The binder covered a largely hydrophobic surface of a Bacillales esterase, made up of several strands and the helices and loops beside them. The binder, a 67-residue miniprotein, laid its first strand along one of the target's strands and rested its helix on the adjoining patch.

Target sequence: MLDIFSIAIKAFQHDRQIRVYLPKSYLSSNKKYPVLYMHDGQNVFRNDDAIGKVSLELEKYLDEEFLDVIVVAIDQNSSERKNEYCPWENGAYSKQFLEKVTPSFGGKGKQYAEFIVEELKPYIDEKYRTMQSQTAMAGISMGGLITLYMACCYPKI

Starting binder: MKKKTVVIAVFRNLDGEIEVEVKEVKDVSNVKEEARKVILEAIKELVEYSEKLKGLAKAIGYEEEEN

Structure prediction before any mutation:
């Protein structure tokens, strides 16, 4: 079951769509669940929602295997993805290694990570029945970069 | 120009113990399938850990009044 809502990211002055998978047992049980956070949220659960119409189809596989987990997928802002999934600014140093000069990207990954830790997770843990000390995160490509950044900087998430 | 590999990263914090996994996918046509496999495996480990904690609490005599 997917619960889809928007939450404001204070640092970006922009609303972010969040997709929450609740396991099949959620409505018929009082269990608490471990939580997996994912980036590129449009691409996580359903093909119809995915950028390019091909997703991980994770809702289907989680339902079929009856896995008792909550998955919180954070939609990408496609025009800002390179800024939000990178904690460092790619300024003059990046231009030195690249063949072309483009507008520099602001390193918004630190603010994005702070949003997850300080705003999103407290909201999720209050709204849903979570095991707050059993948290995972996963990402692909630059989503993997920001995942590793968060593992290093927020090991207690 | 040579195509680059895609990285899949997962971390898990299990009661203060952090585990990190990184997988390279060299065939970019398989990225979504490989990512799905890695992520489902991480979920199963996360769920298994949670279930073992419940079993341990019961085994050491900590009983839930409901069952």

All structures and binding effects described here were predicted by computation, and none was measured. Each variant was made from the running best and compared with it. Residues spelled out in full belong to the binder, and those in three-letter form to the target.

## Variant 1: positions 9 and 31

The substitutions were alanine 9 to threonine and valine 31 to leucine. The strand alanine had made a backbone hydrogen bond with Gly139 and nestled against Gly144, Thr147 and Leu148, while the helix valine grazed Ile140. So altered, the binder was predicted to bind far less readily. The leucine met Ile140, but the threonine moved to Ala138 and the strand pairing slipped by one residue, suggesting that a branched side chain did not fit the alanine's site.

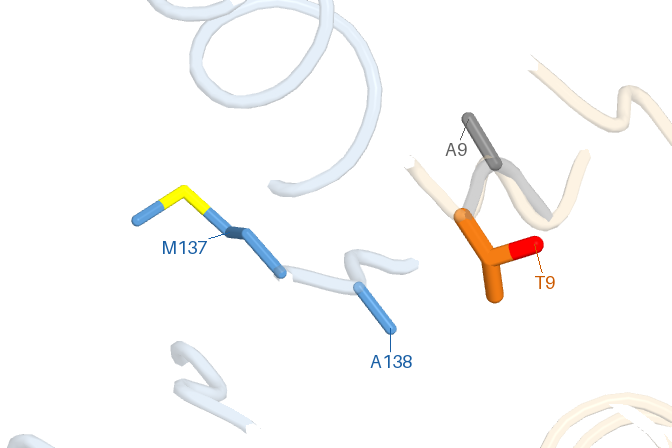
Alanine 9 to threonine near Met137 and Ala138, with the old binder overlaid on the new pose, the old side chain gray, the new one orange and target residues blue. Only one of the repeated predictions is pictured each time, with dashes for its possible hydrogen bonds; the discussion ignores those that don't recur across predictions.

## Variant 2: positions 9 and 54

Alanine 9, tucked against Gly144, was changed to arginine, and lysine 54, near the like-charged Lys31, to proline. The modelled interface bound far worse. The pose shifted, the arginine found no lasting partner and the proline only brushed Gln134. Arginine was probably too large for the site, and proline may also have disturbed the helix.

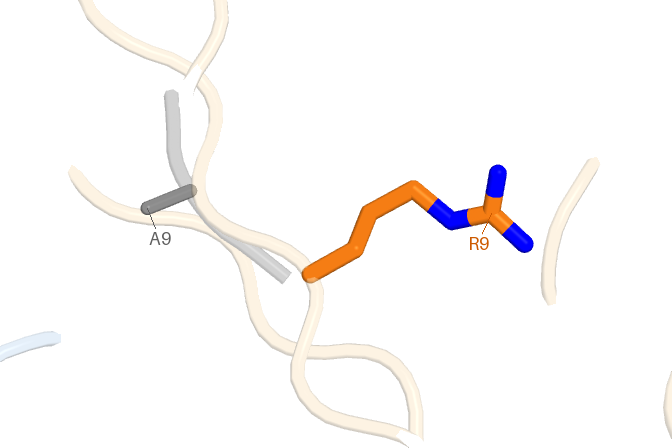
Alanine 9 to arginine, with the old binder overlaid on the new pose and no target residue near enough to draw.

## Variant 3: positions 39 and 53

This variant changed isoleucine 39 to serine and leucine 53 to threonine. The isoleucine had lain against Met38, Leu58 and Ala138, whereas the leucine scarcely reached Gln134. Introducing the pair greatly decreased predicted affinity, and no reliable pose emerged. A small polar serine would likely leave that hydrophobic patch unfilled.

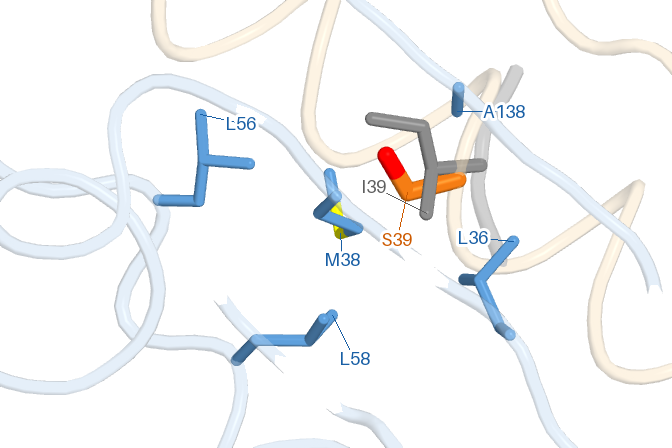
Isoleucine 39 to serine, with Met38, Leu58 and Ala138.

## Variant 4: positions 50 and 54

Serine 50, which rested on Pro34 and Met131, was changed to alanine, and lysine 54, near Lys31, to arginine. The binder was now predicted to bind more readily, and this variant became the running best. The alanine kept both contacts, while the arginine lay along Lys31, despite their like charges, and hydrogen-bonded to the Lys32 backbone. That bond could have helped, as could alanine's suitability for a helix facing nonpolar residues.

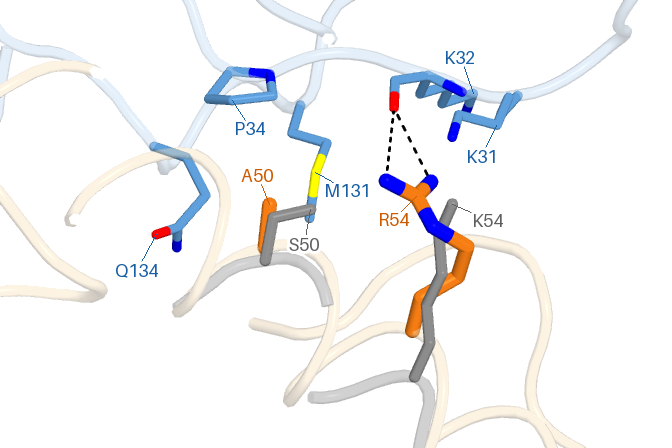
Serine 50 to alanine and lysine 54 to arginine, with Lys31, Lys32, Pro34 and Met131.

## Variant 5: positions 40 and 43

The substitutions were leucine 40 to phenylalanine and isoleucine 43 to histidine. The leucine had touched Leu58 and Tyr61, and the isoleucine Leu36, Leu62, Leu67 and Val69. For this variant, computed binding was far worse, with no trustworthy pose. A polar histidine probably suited the aliphatic cluster poorly, and the phenylalanine may have added crowding.

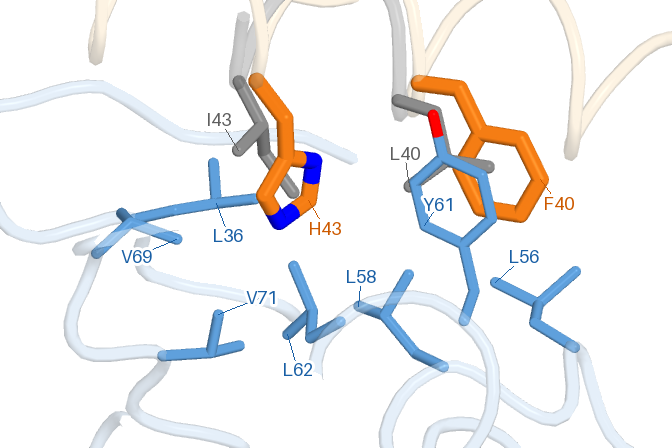
Leucine 40 to phenylalanine and isoleucine 43 to histidine, with Leu36, Leu58, Tyr61, Leu62 and Val69.

## Variant 6: positions 9 and 13

Alanine 9, beside Gly144, was changed to glutamate, and asparagine 13 to glycine. The asparagine had paired with Thr135 and hydrogen-bonded to the backbone from Pro155 to Ile157. These substitutions sharply lowered predicted affinity and left the pose uncertain. Glutamate would bring charge into a tight site, while glycine would forfeit the side-chain hydrogen bonds.

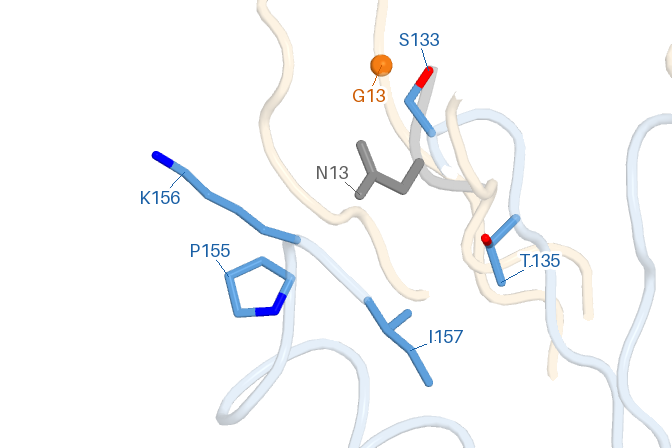
Asparagine 13 to glycine, overlaid on the earlier pose, with Thr135, Pro155, Lys156 and Ile157.

## Variant 7: positions 40 and 50

Leucine 40, against Leu58 and Tyr61, was changed to aspartate, and alanine 50, against Pro34 and Met131, to phenylalanine. The resulting binder was expected to bind far less readily and could not be placed with confidence. Either a charge on the hydrophobic patch or a bulky ring in the alanine's place might have been responsible.

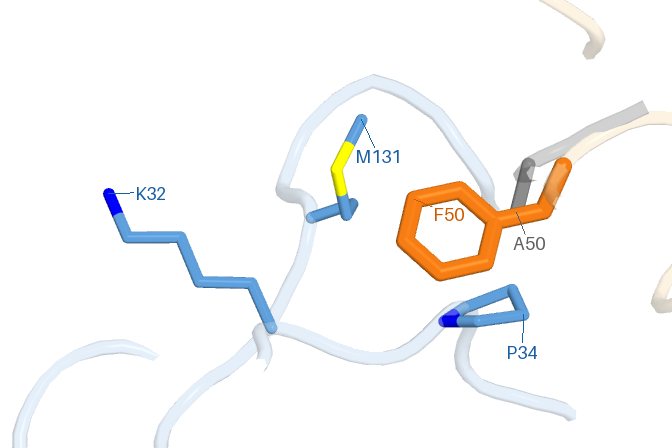
Alanine 50 to phenylalanine, with Lys32, Pro34 and Met131.

## Variant 8: positions 11 and 14

This variant changed phenylalanine 11 to isoleucine and leucine 14 to lysine. The phenylalanine had paired with Met137 and occupied a pocket lined by Met137, Thr147, Met150, Ala151 and Ile157; the leucine skimmed Ser133 and Gln134. The modelled interface bound about as well as before. The isoleucine kept all the phenylalanine's partners except Ile157, and the lysine had none, so the pocket apparently did not require an aromatic ring.

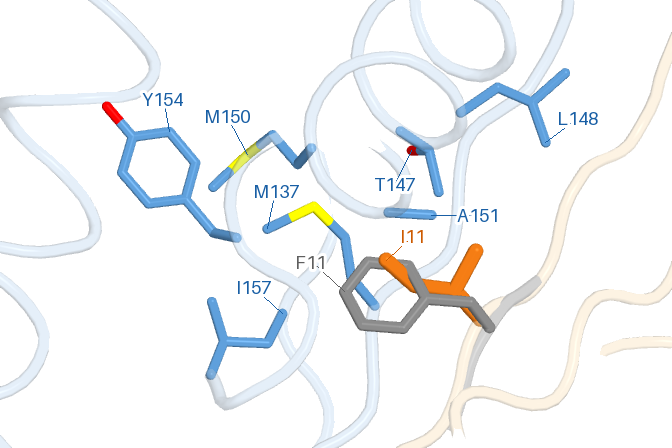
Phenylalanine 11 to isoleucine, with Met137, Thr147, Met150, Ala151 and Ile157.

## Variant 9: positions 24 and 53

Glutamate 24, which had no regular target partner, was changed to valine, and leucine 53, then against Met131 and Gln134, to arginine. Introducing them increased predicted affinity, making this the running best. The valine remained clear of the target and the arginine only grazed Gln134. Elsewhere, isoleucine 43 reached Leu58 and glutamate 66 reached Lys32, but other contacts lapsed, leaving the gain without a clear explanation.

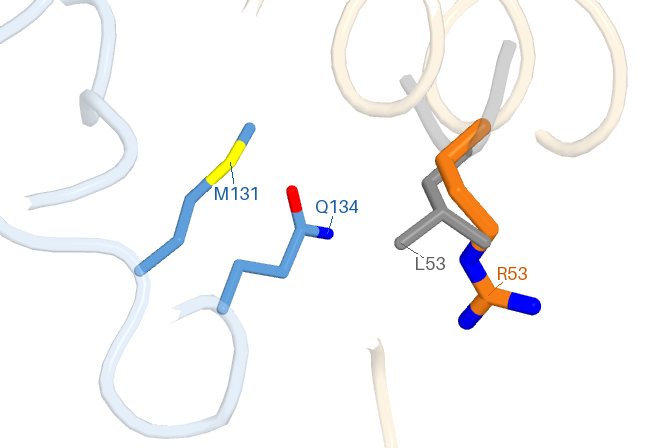
Leucine 53 to arginine, with Met131 and Gln134.

## Variant 10: positions 11 and 53

Phenylalanine 11, in its pocket by Met150, was changed to proline, and arginine 53, at the edge of Gln134, back to leucine. Thus modified, the binder was predicted to bind much less readily. The leucine settled against Gln134. The proline kept a backbone bond with Met137 but contacted only Thr147 and Ala151 in the pocket, which it probably underfilled while straining the strand.

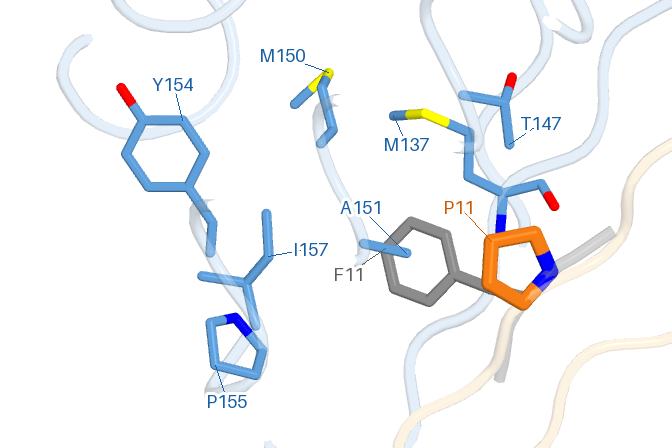
Phenylalanine 11 to proline, with Met137, Thr147, Met150, Ala151 and Ile157.

## Variant 11: positions 64 and 66

In the binder's tail, the substitutions were glutamate 64 to glutamine and glutamate 66 to aspartate. Only the latter position had touched the target, at Lys32. Computed binding was essentially no different. The glutamine stayed free and the shorter aspartate just reached Lys32, suggesting that this contact mattered little.

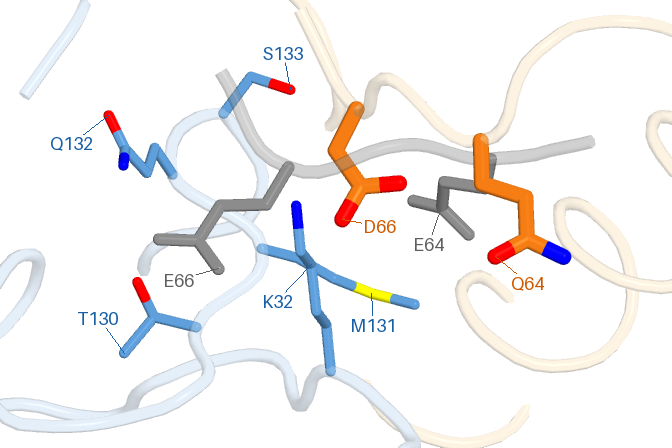
Glutamate 64 to glutamine and glutamate 66 to aspartate near Lys32 and Met131, with the old binder overlaid on the new pose.

## Variant 12: positions 6 and 51

Valine 6, against Ser141, was changed to methionine, and glutamate 51 to arginine. The glutamate had formed a salt bridge with Lys31 but also lay near Asp68. The pair left predicted affinity about unchanged. The methionine still met Ser141, while the arginine engaged nothing consistently. Losing both an attraction and a repulsion may have balanced out.

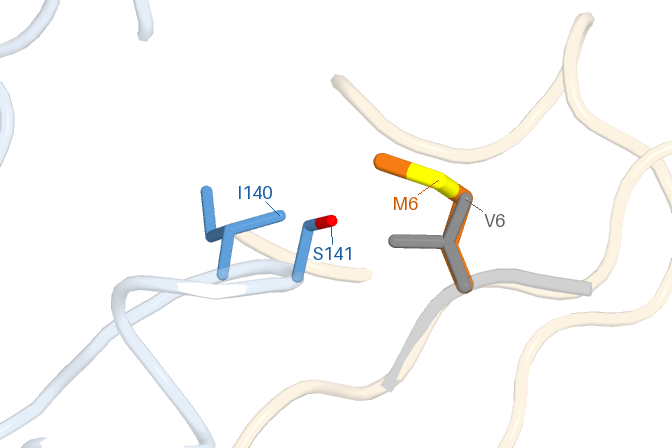
Valine 6 to methionine, with Ile140 and Ser141.

## Variant 13: positions 8 and 66

This variant changed isoleucine 8 to phenylalanine and glutamate 66 to phenylalanine. The former had grazed Gly139 and the latter touched Lys32. The binder was predicted to bind much as before. The new rings met Ile140 and Met131, respectively, but phenylalanine 11 lost Met137 and Thr147 as packing partners while gaining Pro155, so the changes may have offset one another.

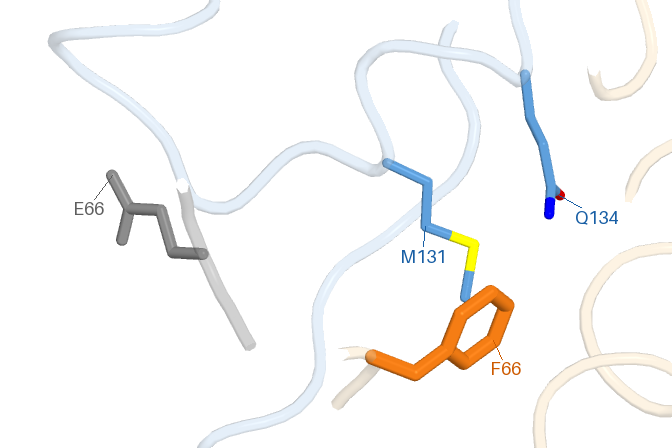
Glutamate 66 to phenylalanine near Met131 and Gln134, with the old binder overlaid on the new pose.

## Variant 14: positions 43 and 44

Isoleucine 43, in the aliphatic cluster, was changed to leucine, and lysine 44, which bridged to Glu65 and touched Leu67, to arginine. The modelled interface bound about equally well. The leucine retained Leu36, Leu58 and Val69, valine 47 picked up Leu67, and the arginine preserved both of the lysine's contacts. Conserving the chemistry seemed sufficient here.

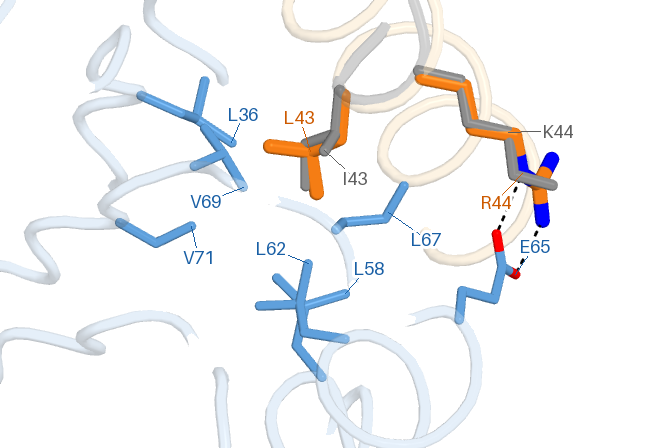
Isoleucine 43 to leucine and lysine 44 to arginine, with Leu36, Leu58, Glu65, Leu67 and Val69.

## Variant 15: positions 20 and 51

Valine 20, in slight contact with Leu148 and Ala151, was changed to alanine, and glutamate 51, between Lys31 and Asp68, to lysine. Introducing these left expected affinity roughly unchanged. Neither new residue held a target contact, again suggesting that the Lys31 salt bridge was dispensable.

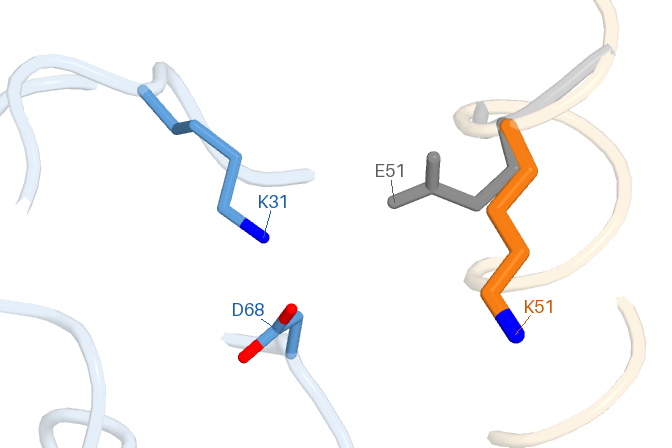
Glutamate 51 to lysine, with Lys31 and Asp68.

## Variant 16: positions 14 and 67

The substitutions were leucine 14 to methionine and asparagine 67 to tryptophan. The leucine had brushed Ser133, and the terminal asparagine had been free. With both in place, the binder was predicted to bind far less readily. The methionine had no partner and the tryptophan met Met131. The strand slipped, with isoleucine 8 taking over from alanine 9 at Gly139 and Gly144. This probably caused the loss, although the contacts did not show why it slipped.

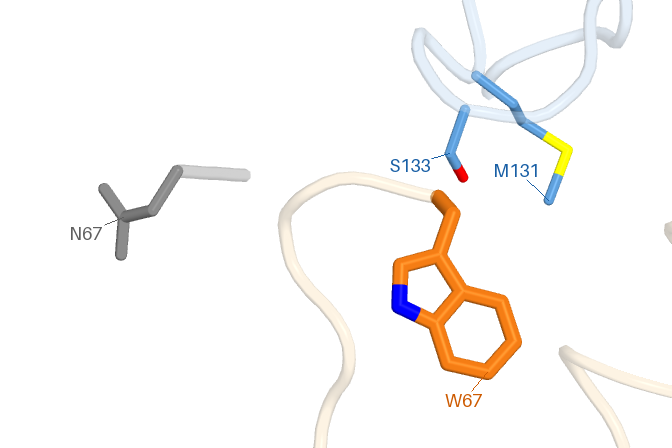
Asparagine 67 to tryptophan near Met131 and Ser133, with the old binder overlaid on the new pose.

## Variant 17: positions 15 and 54

Aspartate 15, hydrogen-bonded to Ser133, was changed to asparagine, and arginine 54 back to lysine. The arginine had touched Lys31 and Met131 and bonded to the Lys32 backbone. For this variant, computed binding was worse. The asparagine kept the Ser133 bonds, whereas the lysine merely grazed Lys31. Together with variant 4, this pointed to a benefit from arginine, though neither variant isolated it.

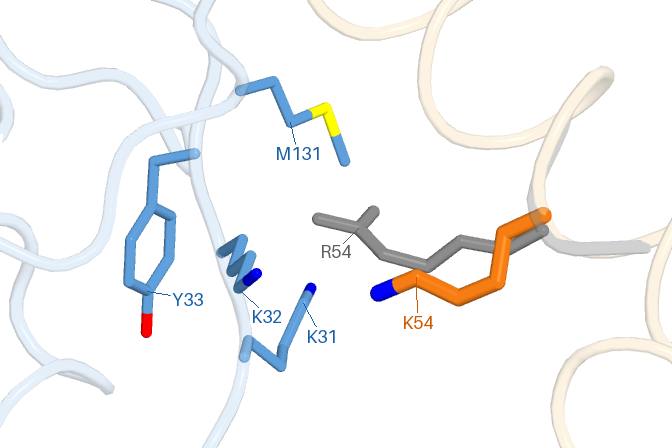
Arginine 54 to lysine, with Lys31, Lys32 and Met131.

## Variant 18: positions 9 and 14

Alanine 9, against Gly144, Thr147 and Leu148, was changed to arginine, and leucine 14, at the margin of Ser133, to serine. The pair greatly decreased predicted affinity, and no dependable pose was found. Every variant that enlarged position 9 had fared badly, whatever the accompanying substitution, so lack of room was the likely cause.

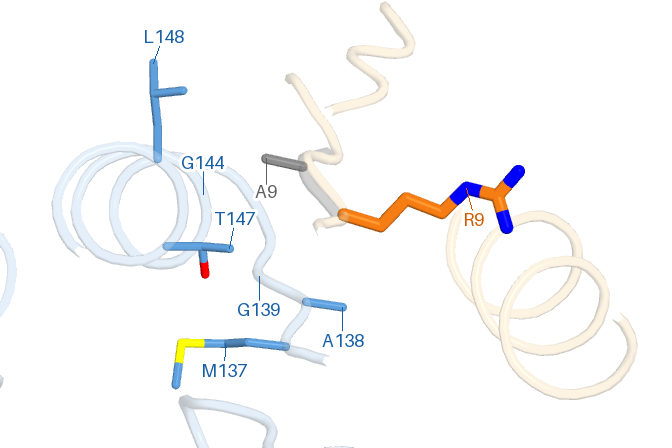
Alanine 9 to arginine, with Gly139, Gly144, Thr147 and Leu148.

## Variant 19: positions 5 and 21

Threonine 5 was changed to proline and glutamate 21 to lysine; neither strand residue had maintained contact with the target. The binder was then predicted to bind more readily, and this variant became the running best. Both new residues stayed off the interface. Phenylalanine 11 exchanged packing with Met137 and Thr147 for Pro155, and asparagine 13 bonded to the backbone of Pro155 instead of Lys156. Any benefit was presumably indirect, as the contacts did not explain it.

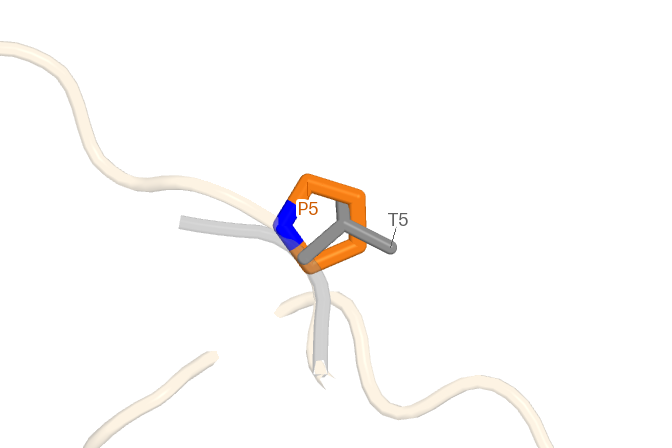
Threonine 5 to proline, with no target residue near enough to draw.

## What the predictions favored

The best design was variant 19, which also carried the substitutions of variants 4 and 9. It had a confidently modelled interface and was predicted to bind far better than the starting binder.

Final binder: MKKKPVVIAVFRNLDGEIEVKVKVVKDVSNVKEEARKVILEAIKELVEYAEKRRGLAKAIGYEEEEN

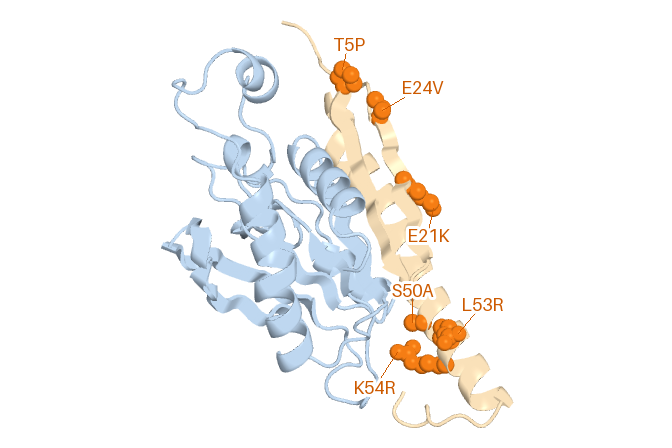
The final complex, with the target pale blue, the binder pale orange and side chains that differ from the start as orange spheres.

Since substitutions came in pairs, the preferences at single positions remained inferences. The predictions favored a binder strand paired in register with Ser141, Gly139, Met137, Thr135 and Ser133. Along it, they favored alanine at position 9, a sizeable hydrophobic residue such as phenylalanine or isoleucine at 11, and a hydrogen-bonding asparagine at 13.

On the binder's helix, they favored aliphatic side chains at 39, 40 and 43 to cover the patch around Leu58, a positive residue at 44 facing Glu65, a small one at 50, and arginine at 54 to reach the Lys32 backbone. Positions 6, 51, 64 and 66 tolerated change. The substitutions to avoid, by these predictions, were anything larger than alanine at 9, proline at 11 or 54, polar or charged residues on the helix's hydrophobic face, and possibly bulky rings at 40, 50 or 67.